How does a small helical protein hold on to a patch of greasy and aromatic side chains with charges around its edge? It has to cover the nonpolar surface without leaving polar groups short of partners. Our target, a YbjN domain-containing protein from Hyphomicrobiales, poses this problem. All the structures and binding effects that follow are computed, and none is measured.

Here is the target: MELLELEFSREIHPVDVIEQVAHNNDWSFERAGDDEISISVAGSWTDYHVSFSWMEDFEALHLACAFDIKVPEARALEVMRLLSLINEQMLFGHFDLWEQEGAIMFRQSLLLELIEGQVWL

Here is the starting 80-residue minibinder: MSKSNKKKVEEIFNSKDEFDDPTELVIEALEAMGVSSEIIDEIKELFDEDEDGSELLSNLVLSFIEFEFFLEEFLDDLFN

Every edit is to the binder. Each mutant is built on and compared with the reference, the best design so far.

## Mutant 1

With p.Phe13Val + p.Phe74Ile + p.Asp77Tyr, predicted binding is essentially unchanged. Binder Val13 still touches target Trp45. On the binder's fourth helix, Ile74 keeps target Ile18, Trp27 and Phe52 but loses Val21 and Ile39. Its neighbor Tyr77 gives up a hydrogen bond to target Asn25 and covers Val21, perhaps compensating.

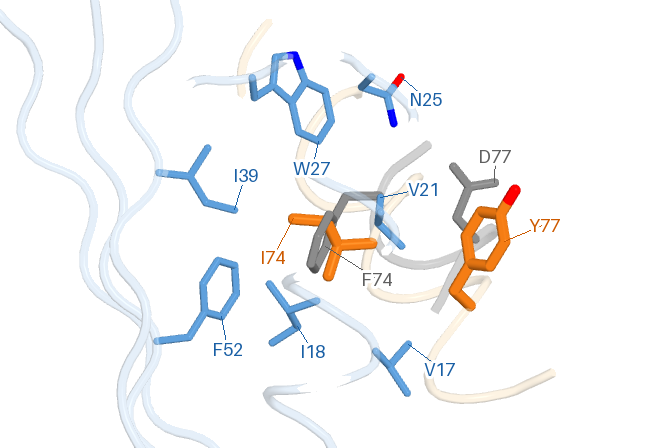
Here are p.Phe74Ile + p.Asp77Tyr near target Ile18, Val21 and Trp27, with old side chains gray, new ones orange and target residues blue. The close-ups each come from a single predicted structure, whose polar contacts are dashed; the text follows the consensus of the predictions, so the two can differ.

## Mutant 2

Next, p.Val61Ile + p.Glu66Asp + p.Phe79Tyr ranks about level. Binder Ile61 stays against target Leu82, and the shorter Asp66 still hydrogen-bonds to the backbone of target Ser44. Binder Tyr79 shifts from target Trp120 and Leu121 to Ile115. We keep the starting design.

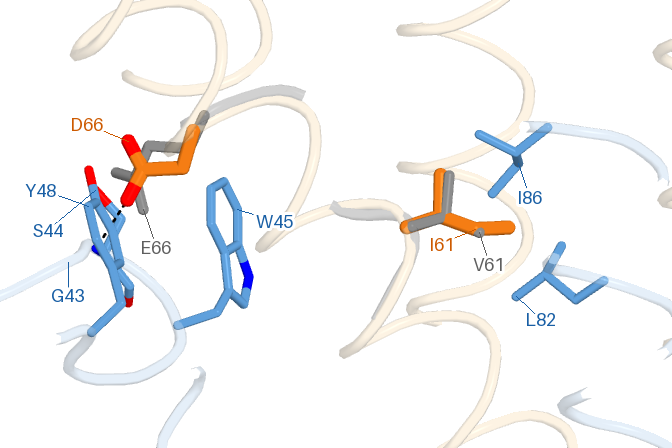
We see p.Glu66Asp + p.Val61Ile with target Ser44, Trp45 and Leu82.

## Mutant 3

Predicted affinity rises with p.Asp21Ser + p.Ser63Arg. Binder position 21, in a loop, has no lasting target contact either way, so position 63 is the likelier cause. There, serine touches only target Phe67, while arginine also lies against Tyr48 and Ile69 and forms a salt bridge with Asp68. This becomes the reference.

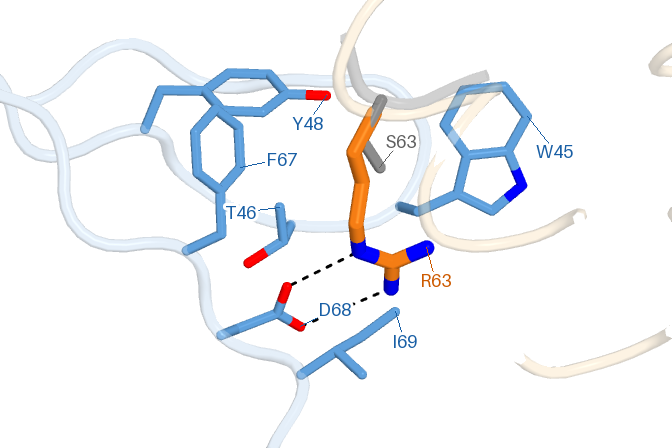
This is p.Ser63Arg among target Tyr48, Phe67, Asp68 and Ile69.

## Mutant 4

The modelled interaction holds steady with p.Arg63Ile + p.Phe64Tyr + p.Glu66Asp. Binder Ile63 loses the salt bridge but rests on target Trp45, Thr46 and Phe67, so nonpolar contact may substitute. Binder Tyr64 exchanges target Phe67, Leu83 and Ile104 for Met90, while Asp66 preserves hydrogen bonds to target Ser44 and Tyr48.

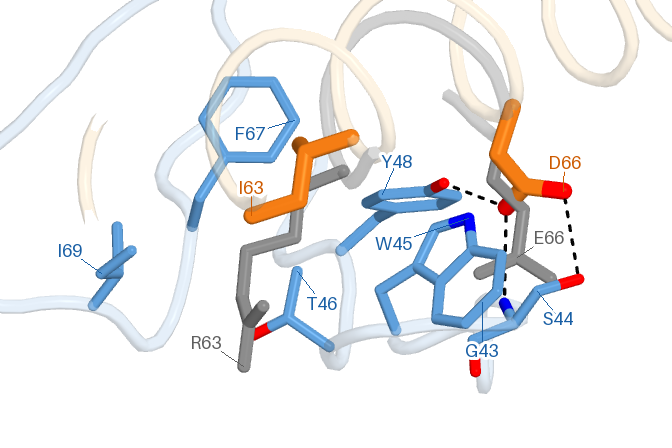
Shown are p.Glu66Asp + p.Arg63Ile beside target Ser44, Trp45 and Tyr48.

## Mutant 5

The combination p.Ile12Val + p.Gly53Ser + p.Arg63Glu is a poorer predicted binder. Binder position 12 stays off the interface, and Ser53 adds hydrogen bonds to target Arg75 and Glu78. The probable cost is binder Glu63, which puts a negative charge near target Asp68 and loses the salt bridge.

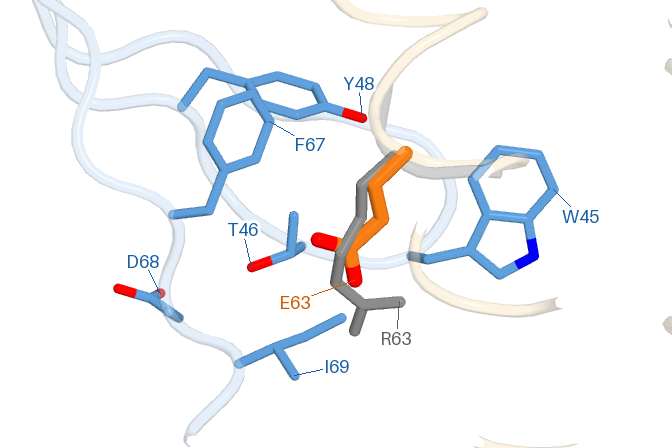
Target Phe67, Asp68 and Ile69 surround p.Arg63Glu.

## Mutant 6

For p.Asp52Glu + p.Leu60Phe + p.Asp77Glu, predicted binding is weaker. Yet binder Glu52 gains a salt bridge to target Arg75, Glu77 hydrogen-bonds to target Asn25, and Phe60 reaches target Leu83, Ile86 and Phe95. The ring may crowd that surface, but the contacts don't explain the decline.

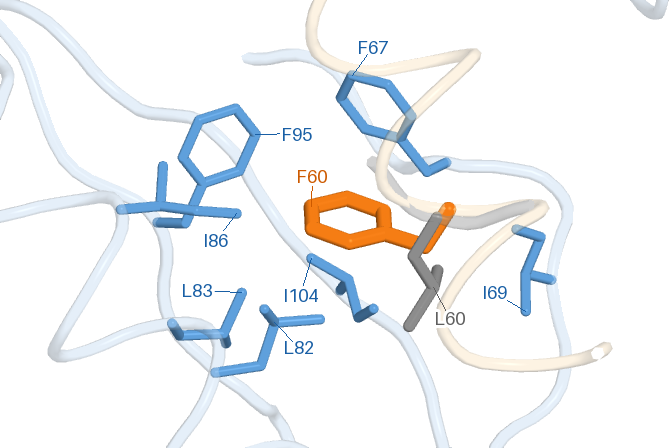
This view shows p.Leu60Phe with target Ile69, Leu83, Ile86 and Phe95.

## Mutant 7

With p.Glu42Pro + p.Phe67Ala + p.Phe74Trp, predicted affinity falls sharply. No reliable bound arrangement emerges, so we can only infer why. Proline may disrupt the binder's third helix, alanine removes a ring lying on target Tyr48, Cys65, Phe67 and Phe106, and tryptophan may be too bulky.

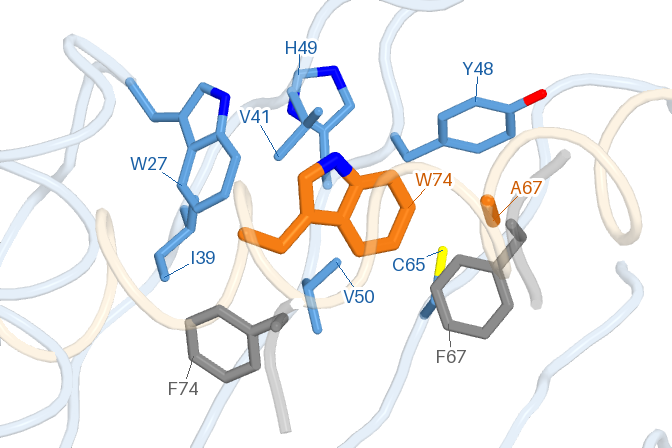
Overlaid on the reference's pose, p.Phe74Trp + p.Phe67Ala appear with target Trp27, Tyr48 and Cys65.

## Mutant 8

We get a comparable ranking from p.Leu25Val + p.Leu62Lys. Binder position 25 loses a marginal contact with target Trp45. Binder Lys62 lies against that ring as leucine does, presumably through its hydrocarbon stem.

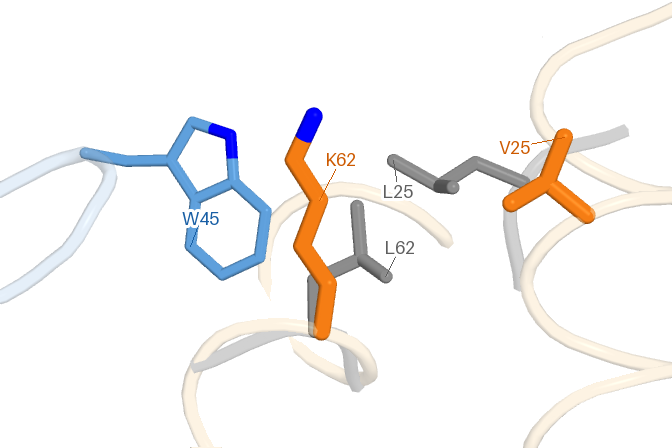
Target Trp45 is drawn with p.Leu62Lys + p.Leu25Val.

## Mutant 9

After p.Lys16Arg + p.Leu62Ile, predicted binding barely moves. Both binder positions remain on target Trp45, and Arg16, in the first helix, adds a hydrogen bond to the backbone of target Ser44. This edge seems tolerant. Mutant 3 remains the reference.

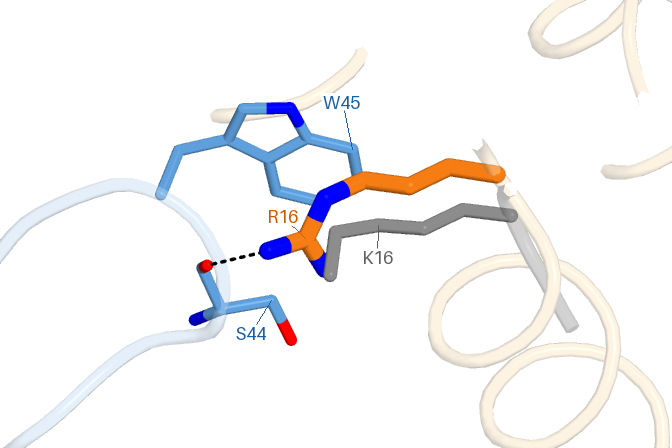
Here p.Lys16Arg sits by target Ser44 and Trp45.

## Mutant 10

The modelled interaction gets much weaker with p.Leu46Gln + p.Phe74Asn. Binder Gln46 leaves target Arg81 and Leu82 for Arg75 and Glu78. Binder Asn74 keeps target Trp27 but abandons Ile18, Val21, Ile39 and Phe52. Both edits replace nonpolar groups with amides, probably leaving greasy surface poorly covered.

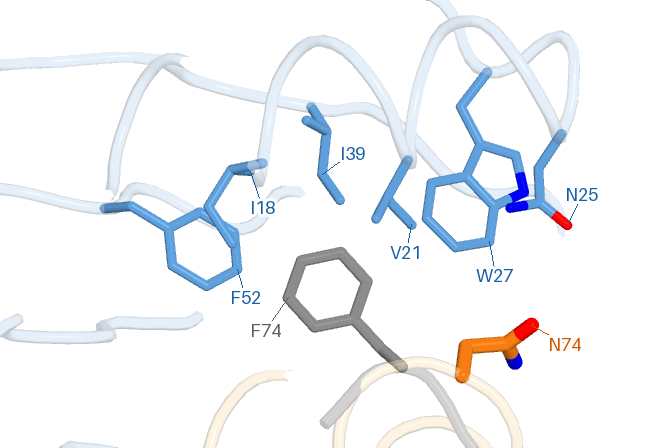
We see p.Phe74Asn amid target Ile18, Val21, Trp27 and Phe52.

## Mutant 11

Now p.Arg63Ala + p.Phe64Tyr + p.Glu66Asp ranks worse. It differs from mutant 4 only at binder position 63, and Tyr64 and Asp66 make the same contacts as there. Alanine merely grazes the target Trp45, Thr46 and Phe67 that isoleucine covers, suggesting that side-chain bulk matters here.

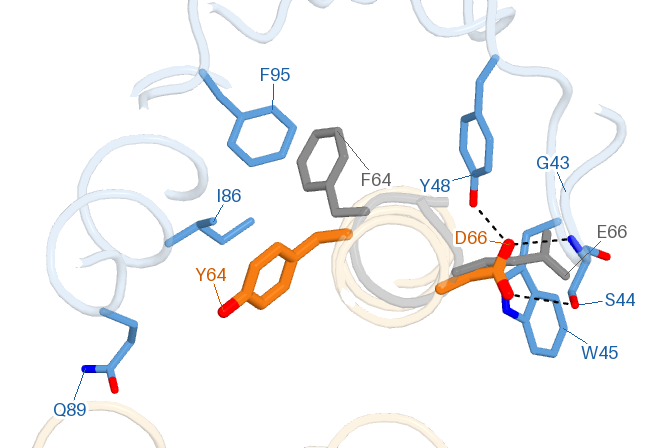
Shown are p.Glu66Asp + p.Phe64Tyr with target Ser44, Tyr48, Ile86 and Phe95.

## Mutant 12

With p.Leu57Ala + p.Arg63Glu + p.Phe64Lys, we have a far poorer predicted binder. Binder Ala57 loses target Val79 and nearly loses Leu82, and Glu63 again forfeits the salt bridge. Binder Lys64 brings a charge against nonpolar target Ile86 and Phe95. Each could contribute.

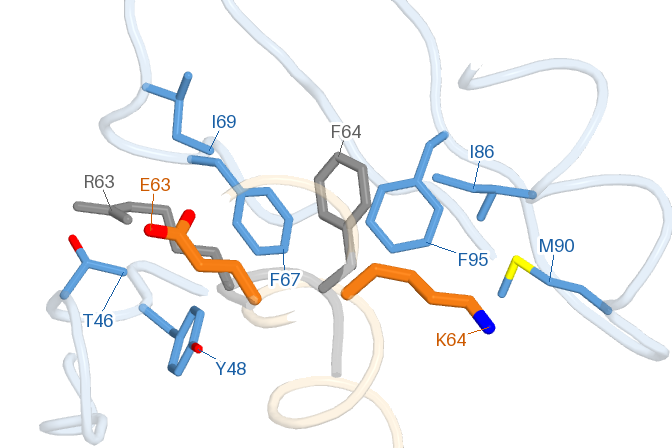
This close-up shows p.Arg63Glu + p.Phe64Lys near target Phe67, Ile86 and Phe95.

## Mutant 13

Predicted affinity falls with p.Leu56Ile + p.Phe70Ile. Binder position 56 shifts from target Arg75 to Pro72. Binder Ile70 keeps target Val41 and meets Tyr48, but loses Trp27 and Val50. A broad ring may span this surface better than a branched chain.

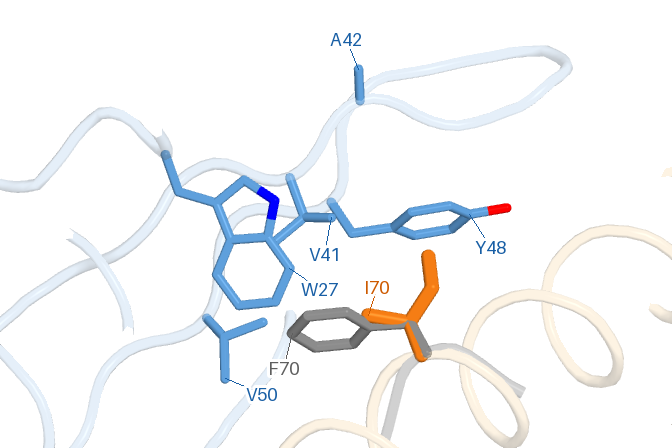
Target Trp27, Val41, Tyr48 and Val50 frame p.Phe70Ile.

## Mutant 14

For p.Leu62Ile + p.Phe64Trp + p.Glu68Ser, predicted binding is stronger. Binder Ile62 stays on target Trp45, as in mutant 9. Binder Trp64 keeps target Ile86 and Phe95 and adds Gln89, while binder Leu60 now covers the Leu83 and Ile104 it releases. Binder Ser68 removes a charge near target Met90, Phe95 and Phe106. The larger ring or the lost charge could help, but we cannot separate them. This becomes the reference.

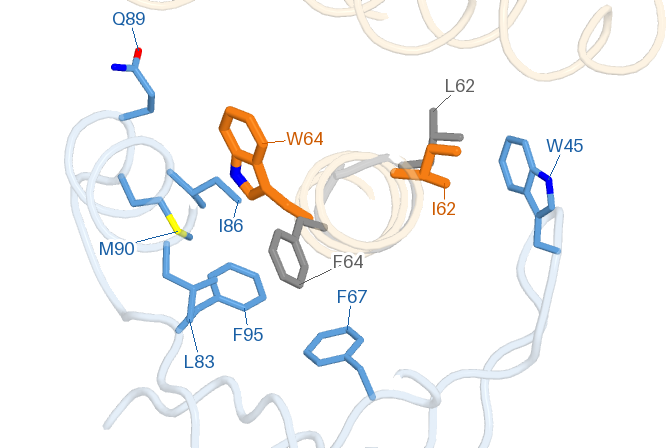
Here are p.Phe64Trp + p.Leu62Ile with target Trp45, Ile86, Gln89 and Phe95.

## Mutant 15

The modelled interaction is much the same with p.Glu42Gln + p.Leu60Ile + p.Glu73Tyr. Binder Gln42 loses a salt bridge to target Arg81, and Ile60 trades target Leu83 for Val79. Binder Tyr73 newly touches target Trp27 and hydrogen-bonds to Asn25. Gains and losses may cancel.

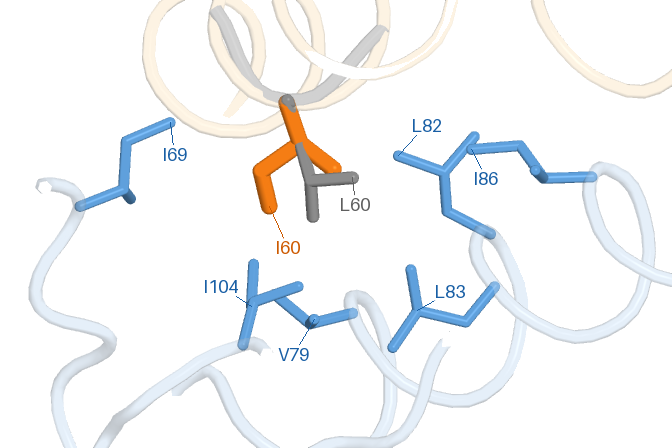
This is p.Leu60Ile among target Ile69, Val79, Leu82 and Leu83.

## Mutant 16

The pair p.Asp17Glu + p.Leu75Tyr leaves predicted affinity about where it is. Binder position 17 stays off the interface. Binder Tyr75 moves from target Leu110 to Phe92 and hydrogen-bonds to Gln108, apparently an even exchange, so the reference stands.

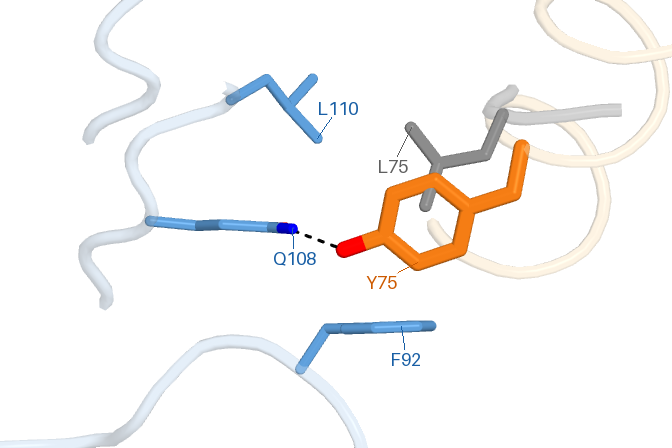
We see p.Leu75Tyr with target Phe92, Gln108 and Leu110.

## What this target wants

The best design is mutant 14, carrying p.Asp21Ser + p.Leu62Ile + p.Ser63Arg + p.Phe64Trp + p.Glu68Ser. It ranks far better than the start, with a confidently predicted interface.

Its sequence is: MSKSNKKKVEEIFNSKDEFDSPTELVIEALEAMGVSSEIIDEIKELFDEDEDGSELLSNLVIRWIEFSFFLEEFLDDLFN

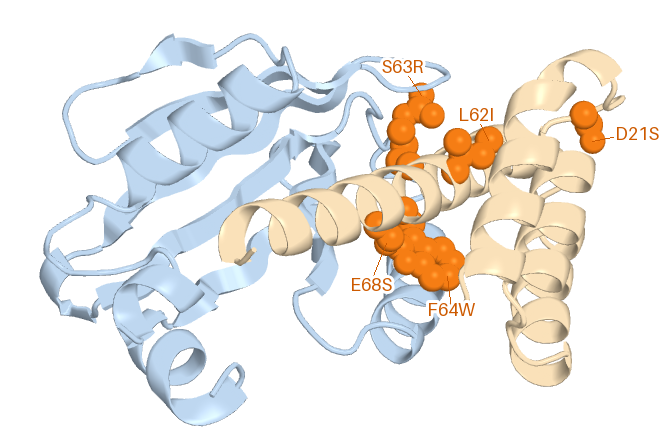
The whole final complex shows the target in pale blue, the binder in pale orange and the changed side chains as orange spheres.

The predictions favor a nonpolar face along the binder's fourth helix: an aromatic at 64, phenylalanine at 67 and 70, phenylalanine or isoleucine at 74, and leucine-sized chains at 57 and 60, supported by Leu46 on the third helix. At binder position 63 they favor a substantial side chain, particularly arginine, which covers target Phe67 and Ile69 while pairing with Asp68. Binder position 66 takes either acid for hydrogen bonding to target Ser44, and position 62 tolerates variety.

Most edits come in groups, so the cautions are inferences. The predictions argue against glutamate or alanine at binder position 63, small or polar replacements on the nonpolar face, and proline within a helix. Extra contacts alone do not assure stronger predicted binding.